Mutating an antibody Fv against a Streptomyces helix-turn-helix regulator

The target is a helix-turn-helix transcriptional regulator from an unclassified Streptomyces, or possibly one domain of it. Its sequence is: MRYRLFQPQRLRMLMERTGDGSEVNIRALAKAAGVHSSRIGELLSGRQHTTSARIAEKVAARCGVDLLVLWVPAGRTTSSVAGPAAGAPGTTAVSR

The binder is an antibody Fv that starts as: VH: EVQLVESGGGLVQPGGSLRLSCSASGFTFSKSAMHWVRQVPGKGLVWISFTNSDGSKTAYADSVRGRFIISRDNAKNTLYLEMNNLRGEDTAVYYCARQKYSFIDWGQGTLVTVSS VL: DIQLTQSPDSLAVSLGERATINCKSSQSVLRSKYQLNYLNWYQQRPGQPPRLLIHWGKFRASGVPDRFSGSGFGTDFTLTITSLQAEDVAIYYCQQSYSTVRTFGQGTKLEIK

Co-folded model of the target and the binder:
């Protein structure tokens, strides 16, 4: 399962810690996610939109929020045989 | 484990003063905004005051402005509420609360009773 | 100040059933830059301090069971508790953090029928 960053502005705000007093810089977030700092920079700039579930989960956890605060399921890249399932905005599609 | 422990509550006469303390542990106190919230026994929650992480910004509910003073000592990991010119309507349980994105951690509260 | 009005003031629900609590804000608590509603829900069990359940209208706090859910937008918000359990007996408060001056709803008492 891949995830798309909902918007870079929300990630930037969470890294600055509104009211929490604690900051997460690019290097610290990259370390927590197990990626190079350039990957975090690309997410913040909007040059990169998607990542693996493992990385998305680690980024959200380091920011102290649930996964879906930052991420939207992107689905698989090879789902061309079945048309995209219609989903409500801001909800996770439940698959069985 | 995050802990917030309020102390300093008690019985005080109208017009009196009292200072509450909130001891913090299990998180970086100096990087957290802190709040006081009170609750009259059997009634709802009422926000009282806020201070940011370094104490440079404060805010107060109108009902306590000019009488209560929020402060913090980051070296001692302690939040304070100095309460002056106390009135009967100030009788309540006083909670300290840590702000992350919302009030994520609360103490168990300390009771202040203002009575003749 | 932003006023929050909850409904109902109290309700009684059978074990295993669904409880629904509404909160209406006197003005929008949406920050459109982040597309976040600055509305939170707290649970207060008898004799205990409040506990955060939901922040930003719909996101569960860590350790909160998925039978608790939040929904809503702008001025109208709902807390839903499915599969009601005995430990869910509590008073529930909505609270806005849109303004520096935070405010709470008046509370909704939930009891077992």
């Amino acid at each position: 399962m891949r995830y798309r960053l909902f918007q870079p502005q929300r990630l930037r705000m969470l890294m600055e810690r509104t009211g929490d007093g604690s900051e997460v810089n690019i290097r610290a977030l990259a370390k927590a996610a197990g990626v190079h700092s350039s990957r975090i920079g690309e997410l913040l700039s909007g040059r990169q939109h998607t990542t693996s579930a493992r990385i998305a989960e680690k980024v959200a956890a380091r920011c102290g929020v649930d996964l879906l605060v930052l991420w939207v399921p992107a689905g698989r890249t090879t789902s061309s045989v079945a048309g995209p399932a219609a989903g409500a905005p801001g909800t996770t599609a439940v698959s069985r | 484990e995050v802990q917030l422990v309020e102390s300093g509550g008690g019985l005080v006469q109208p017009g009196g003063s009292l200072r509450l303390s909130c001891s913090a542990s299990g998180f970086t106190f100096s990087k957290s905004a802190m709040h006081w919230v009170r609750q009259v026994p059997g009634k709802g929650l009422v926000w009282i005051s806020f201070t940011n992480s370094d104490g440079s910004k404060t805010a107060y509910a109108d009902s306590v402005r000019g009488r209560f003073i929020i402060s913090r000592d980051n070296a001692k990991n302690t939040l304070y509420l100095e309460m002056n010119n106390l009135r009967g309507e100030d009788t309540a349980v006083y909670y300290c609360a840590r702000q992350k994105y919302s009030f994520i951690d609360w103490g168990q509260g300390t009771l202040v009773t203002v009575s003749s | 100040d932003i006023q929050l009005t909850q409904s109902p003031d109290s309700l009684a629900v059978s074990l295993g059933e669904r409880a629904t609590i509404n909160c209406k804000s006197s003005q929008s608590v949406l920050r459109s830059k982040y597309q976040l509603n600055y509305l939170n829900w707290y649970q207060q069990r008898p004799g205990q301090p409040p506990r955060l359940l939901i922040h930003w209208g719909k996101f569960r706090a860590s350790g909160v069971p998925d039978r608790f859910s939040g929904s809503g937008f702008g001025t109208d918000f709902t807390l839903t508790i499915t599969s009601l359990q005995a430990e869910d007996v509590a008073i529930y408060y909505c609270q806005q953090s849109y303004s520096t001056v935070r405010t709470f709803g008046q509370g909704t008492k939930l009891e077992i029928k």

The site on the target includes the helical residues Gln9, Arg10, Met13, Leu14, Cys63, Leu68 and Val69, with loops around Phe6, Gly19, Gly64 and Pro89. Binder residues are marked VH or VL, and all others belong to the target. Numbering is sequential along each chain. Every structure and binding outcome described here is computed, and none is measured.

At the start, VH Tyr101 in CDR-H3 rests against Leu14 and Val65 and hydrogen-bonds to the Cys63 backbone. In CDR-L1, VL Tyr34 meets Gln9 and Met13, VL Gln35 meets Phe6, and both hydrogen-bond through their backbones to Arg10, which lies against VL Leu36. In CDR-L2, VL Trp56 covers Leu14 and Val69, and VL Phe59 covers Leu68 and Val69. Each step mutates the best design so far, the incumbent.

What does VH K100R do in CDR-H3?

Predicted binding is essentially unchanged, and the incumbent stays. VH Lys100 only grazes Gly19, Asp20 and Gly64, whereas arginine settles against both glycines. The pose shifts, however, and VH Tyr101 loses its hydrogen bond to Cys63, so gain and loss may cancel.

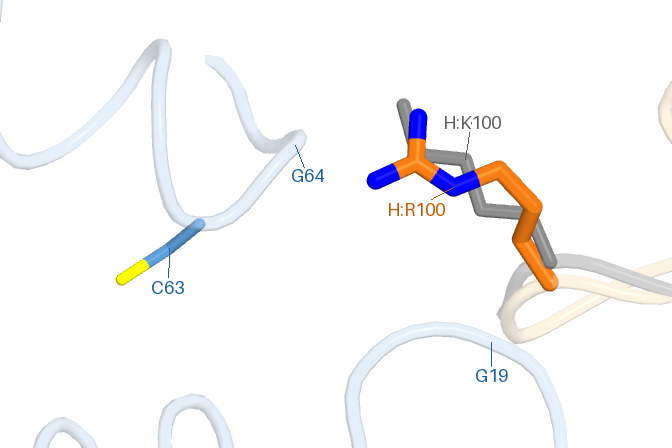
VH K100R near target Gly19, Cys63 and Gly64, with the old side chain in gray, the new one in orange and target residues in blue. In every panel, a dashed line is a polar contact in that particular model; the text follows the consensus of the predictions, so the two can differ.

How does VH K100T fare at the same position?

It scores below the incumbent and is dropped. The variant cannot be placed reliably on the target, so its contacts are unknown. Since arginine is tolerated, length or positive charge may matter here, close to the acidic Asp20.

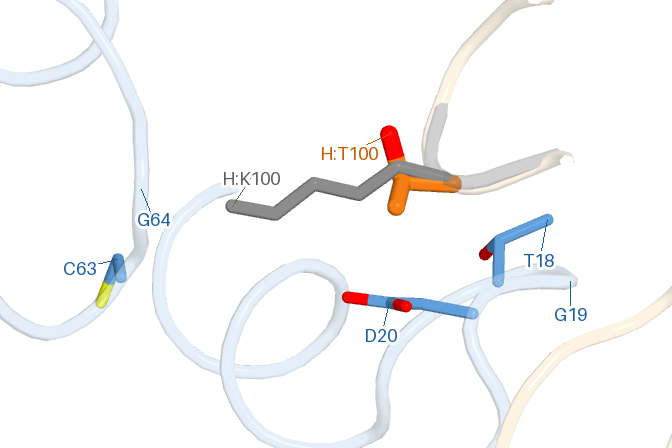
VH K100T beside target Gly19, Asp20 and Gly64.

What happens with VH S32M/VL F59V?

Predicted binding is greatly reduced, and the pair is discarded. In the incumbent, VH Ser32 in CDR-H1 brushes Asp20, while VL Phe59 covers Leu68 and Val69. Valine may be too small for that hydrophobic patch, but no dependable pose emerges and either mutation could be responsible.

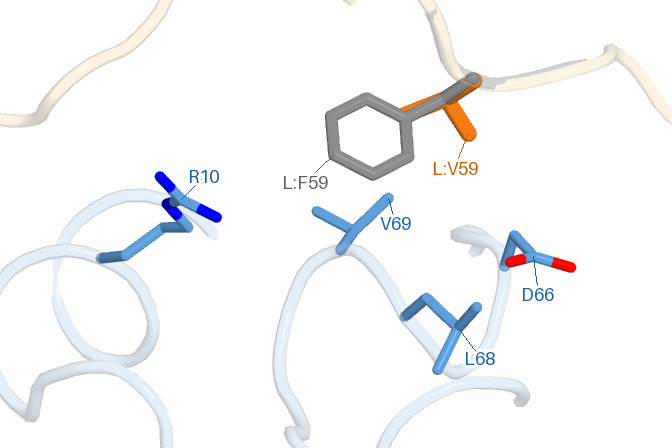
VL F59V with target Arg10, Asp66, Leu68 and Val69.

Where does VH Y101W/VL S62G leave the design?

It scores above the incumbent, and both mutations are carried forward. In a shifted pose, VH Trp101 gives up the tyrosine's hydrogen bond to Cys63, keeps Leu14 and Val65, and adds Arg17, Thr18 and Gly19. The larger ring plausibly bridges the hydrophobic patch and the adjoining loop. VL position 62 in CDR-L2 has no lasting target contact before or after, though an indirect contribution from glycine cannot be excluded.

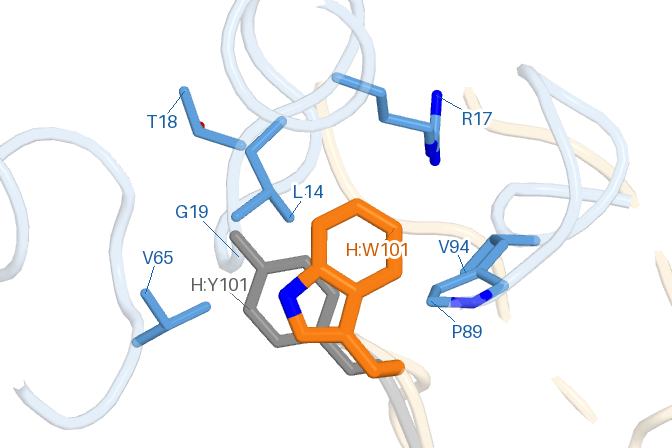
VH Y101W among target Leu14, Arg17, Thr18, Gly19 and Val65.

What is the effect of VH A33Y in CDR-H1?

Predicted binding is improved, making this the new incumbent. VH Ala33 touches Arg96, the target's last residue, whereas the tyrosine lies against Arg17. An aromatic ring is a natural partner for arginine's flat, charged end. The pose also shifts: VH Lys31 gains a backbone hydrogen bond to Arg17 and contact with Gly21, and VH Lys100 gains a hydrogen bond to the Gly64 backbone. Part of the benefit may come from reseating these neighbours.

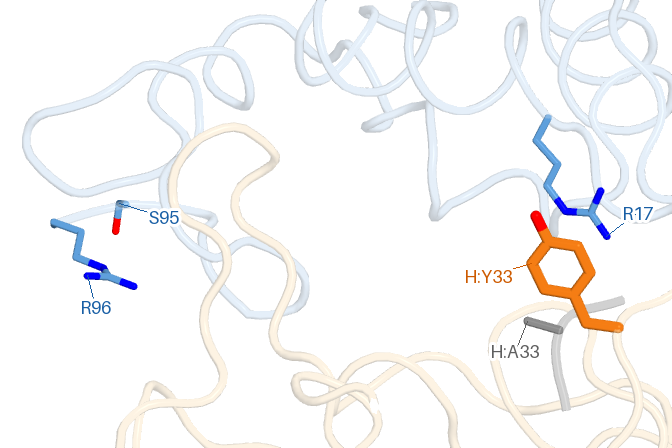
VH A33Y with target Arg17, Ser95 and Arg96.

How does VH S32H/K100N compare?

It scores far below the incumbent and is not kept. VH Ser32 only skims Arg17, while histidine presses against Asp20 and hydrogen-bonds to its backbone. VL Leu36 also picks up Met13 as the pose moves. VH Asn100 retains Gly19 but lacks the lysine's charge and its bond to Gly64, a loss that may outweigh the added contacts.

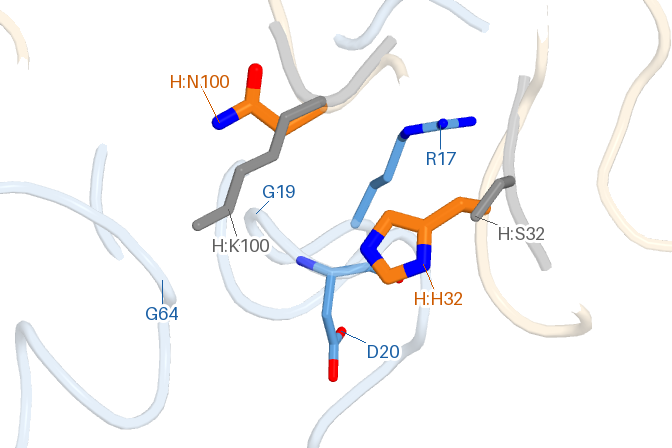
VH S32H/K100N near target Arg17, Gly19, Asp20 and Gly64.

What about VL Q35Y/L36I in CDR-L1?

This pair is expected to hurt binding badly, so the incumbent stands. VL Tyr35 preserves the glutamine's contact with Phe6 and its backbone bond to Arg10, while VL Ile36 keeps Arg10 and adds Met13. The pose shifts, but these contacts do not explain the drop.

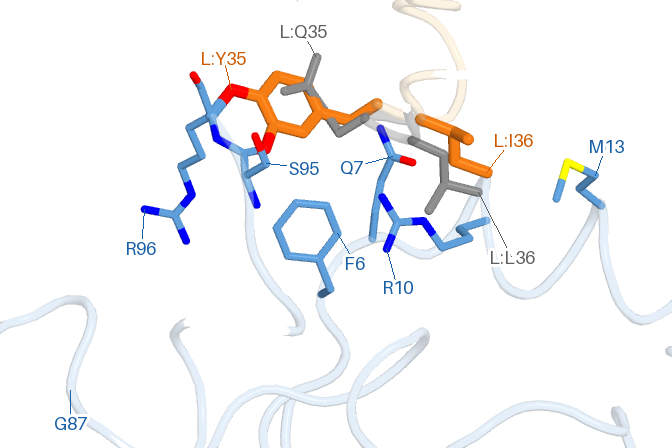
VL Q35Y/L36I beside target Phe6, Gln7, Arg10 and Met13.

What comes of pairing the mutations as VH K100N/VL Q35Y?

Predicted binding is sharply reduced, and neither is retained. The Fv adopts a different pose, in which VH Asn100 leaves Gly19 and Gly64 to hydrogen-bond with the side chain and backbone of Asp66. VL Tyr35 has no stable contact where glutamine holds Phe6 and Arg10. The new bonds apparently do not make up for the lost arrangement.

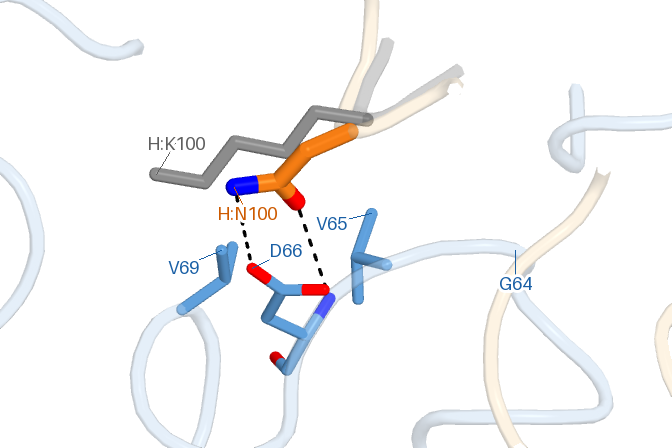
VH K100N with target Gly64, Val65, Asp66 and Val69.

How does the design respond to VL Q35Y/K58S?

It scores about level with the incumbent, which remains in place. VL Tyr35 keeps Phe6 and the backbone bond to Arg10 and also reaches Pro84. In CDR-L2, VL position 58 only brushes Pro89, Gly90 and Thr91, whether lysine or serine. VL Trp56 loses contact with Met13, perhaps offsetting any gain.

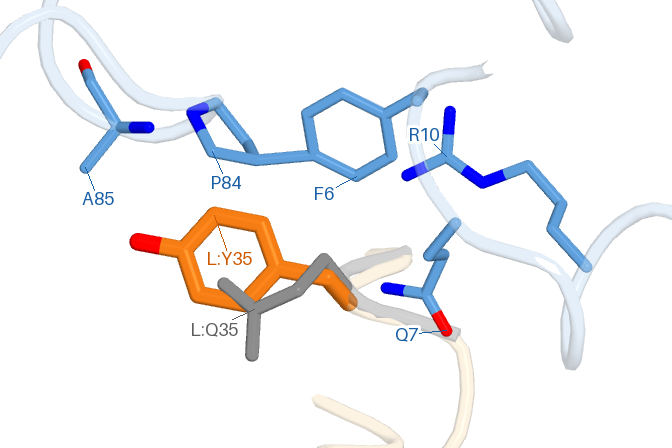
VL Q35Y near target Phe6, Arg10 and Pro84.

What does VL Q35E do?

Predicted binding is about the same, and the mutation is not adopted. Glutamate maintains the Phe6 contact and the backbone bond to Arg10, and adds a hydrogen bond to Gln7. A surface hydrogen bond competes with water, which may be why it brings no clear benefit.

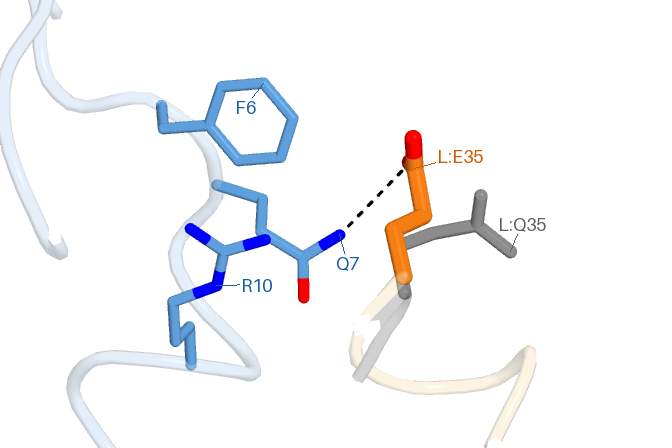
VL Q35E beside target Phe6, Gln7 and Arg10.

And the combination VH K100N/VL K58S?

It falls far below the incumbent and is set aside. There is no trustworthy pose to inspect. VH Lys100 normally engages Gly19 and Gly64, while VL Lys58 makes only glancing contact and its replacement also appears in a neutral step. Suspicion therefore falls on the VH mutation.

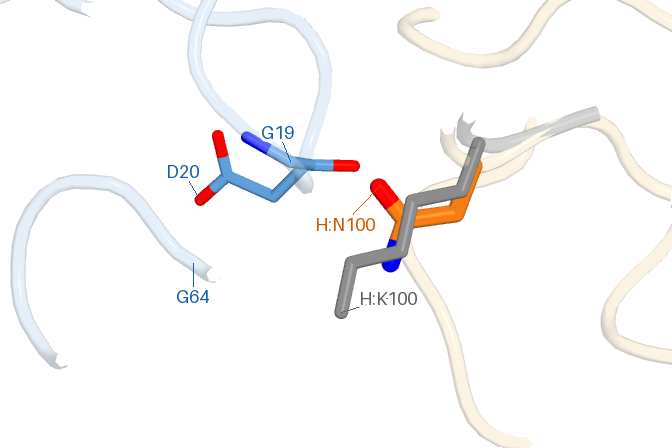
VH K100N near target Gly19, Asp20 and Gly64.

What follows from VH Y33R/VL Y34D?

Predicted binding is much reduced, and both tyrosines stay. VH Arg33 still touches Arg17, but now two positive charges sit close together. VL Asp34 keeps Met13 and the backbone bond to Arg10, and leans on Arg10 in place of Gln9. In the shifted pose, VL Gln35 gains Gln7 and VL Trp56 gains Leu14 and Val65, but VH Lys31 loses its Arg17 bond and Gly21 contact, and VH Lys100 loses its Gly64 bond. Repulsion may loosen the VH side, although the two mutations are not separated.

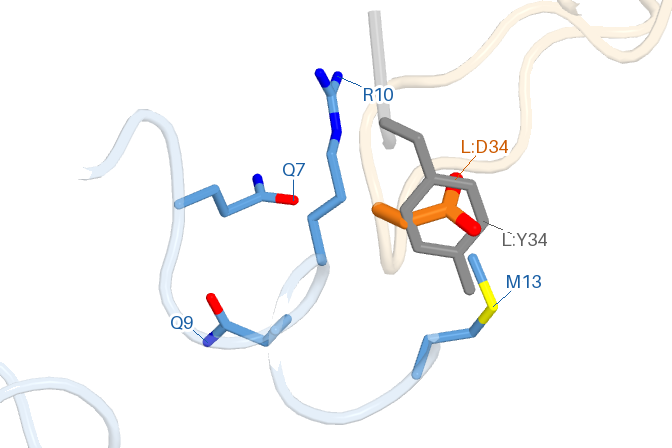
VL Y34D with target Gln7, Gln9, Arg10 and Met13.

What does VH K100N do on its own?

It scores far below the incumbent and is rejected. With the lysine that meets Gly19 and Gly64 gone, no reliable pose is found. This step shows that the mutation alone is enough for a large predicted loss, so its partners in earlier steps need not be harmful. Like threonine, asparagine is short and neutral, which again suggests a need for reach, positive charge or both.

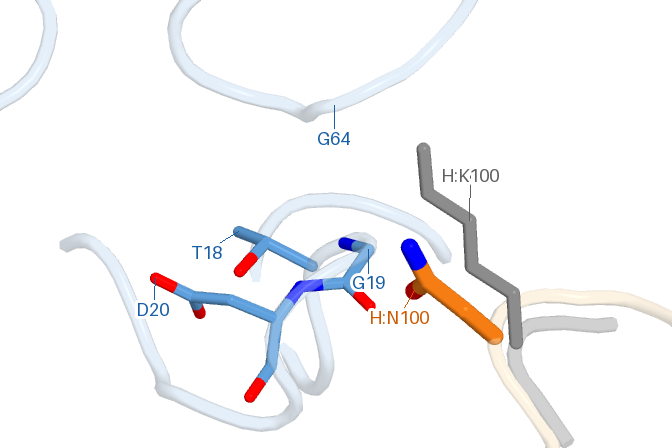
VH K100N beside target Thr18, Gly19, Asp20 and Gly64.

How does VL Y34W/L36T turn out?

Predicted binding drops steeply, and the incumbent is kept. The variant's placement is too uncertain to read contacts from. Tryptophan might crowd the spot where VL Tyr34 meets Gln9 and Met13, or threonine might offer Arg10 less nonpolar surface than VL Leu36 does.

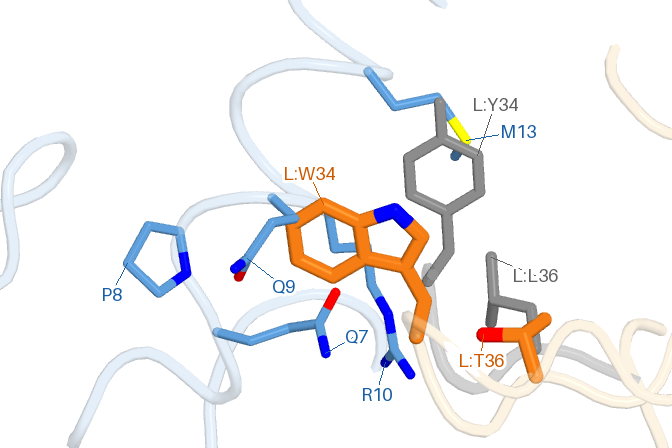
VL Y34W/L36T near target Gln9, Arg10 and Met13.

What results from VH Q99E/VL Q35Y?

The pair is expected to help binding, and the variant becomes the incumbent. VL Tyr35 keeps Phe6 and the backbone bond to Arg10 and adds Gly87. VH position 99 in CDR-H3 makes no persistent target contact as glutamine or glutamate. The extra ring contact may contribute, but earlier pairs containing VL Q35Y bring no gain, so VH Glu99 may act indirectly, perhaps on loop shape. Neither can take the credit alone.

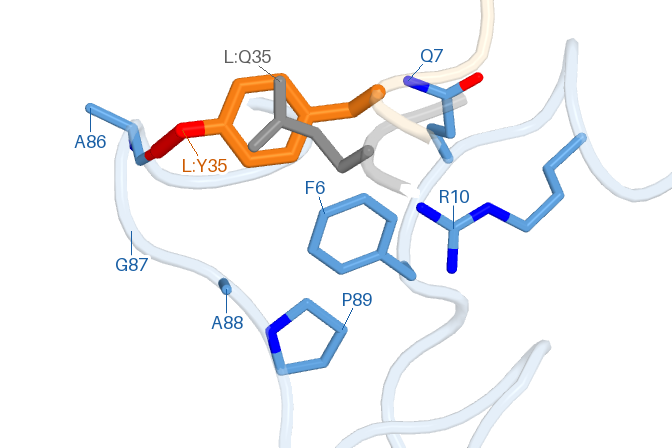
VL Q35Y with target Phe6, Arg10 and Gly87.

Which design is best overall?

It carries VH A33Y/Q99E/Y101W and VL Q35Y/S62G. Its predicted binding is far better than that of the starting design, and its interface is modelled with confidence. Its sequence is: VH: EVQLVESGGGLVQPGGSLRLSCSASGFTFSKSYMHWVRQVPGKGLVWISFTNSDGSKTAYADSVRGRFIISRDNAKNTLYLEMNNLRGEDTAVYYCAREKWSFIDWGQGTLVTVSS VL: DIQLTQSPDSLAVSLGERATINCKSSQSVLRSKYYLNYLNWYQQRPGQPPRLLIHWGKFRAGGVPDRFSGSGFGTDFTLTITSLQAEDVAIYYCQQSYSTVRTFGQGTKLEIK

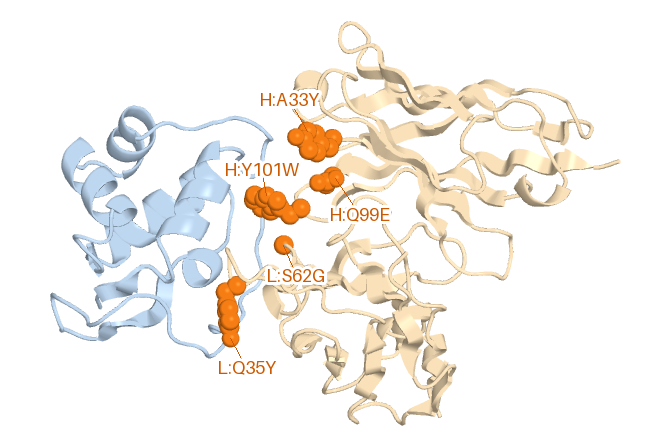
The whole final complex, with the target in pale blue, the binder in pale orange and the side chains that differ from the start as orange spheres.

What does this target want from a binder?

In VH, the predictions favor tyrosine at position 33 against Arg17, supported by the backbone of VH Lys31, and a large aromatic at position 101, where tryptophan spans Leu14, Thr18, Gly19, Gly64 and Val65. They also favor a long, positive side chain at VH position 100, beside Gly19. The lysine's bond to Gly64 is not among the best design's contacts, so that bond is unlikely to be its whole value.

In VL, the favored design has tyrosines at positions 34 and 35, the first on Gln9 and Met13 and the second on Phe6 and Gly87, with both backbones bonded to Arg10. VL position 35 also accepts glutamine or glutamate. VL Leu36 lies against Arg10, VL Trp56 and VL Phe59 together cover Met13 and Val69, and VL Lys58 hydrogen-bonds to the Pro89 backbone.

The predictions argue most clearly against short, neutral residues at VH position 100. On the weaker evidence of paired mutations, they also discourage a positive charge facing Arg17, bulk at VH position 32, a smaller residue at VL position 59, and replacing VL Tyr34 or VL Leu36.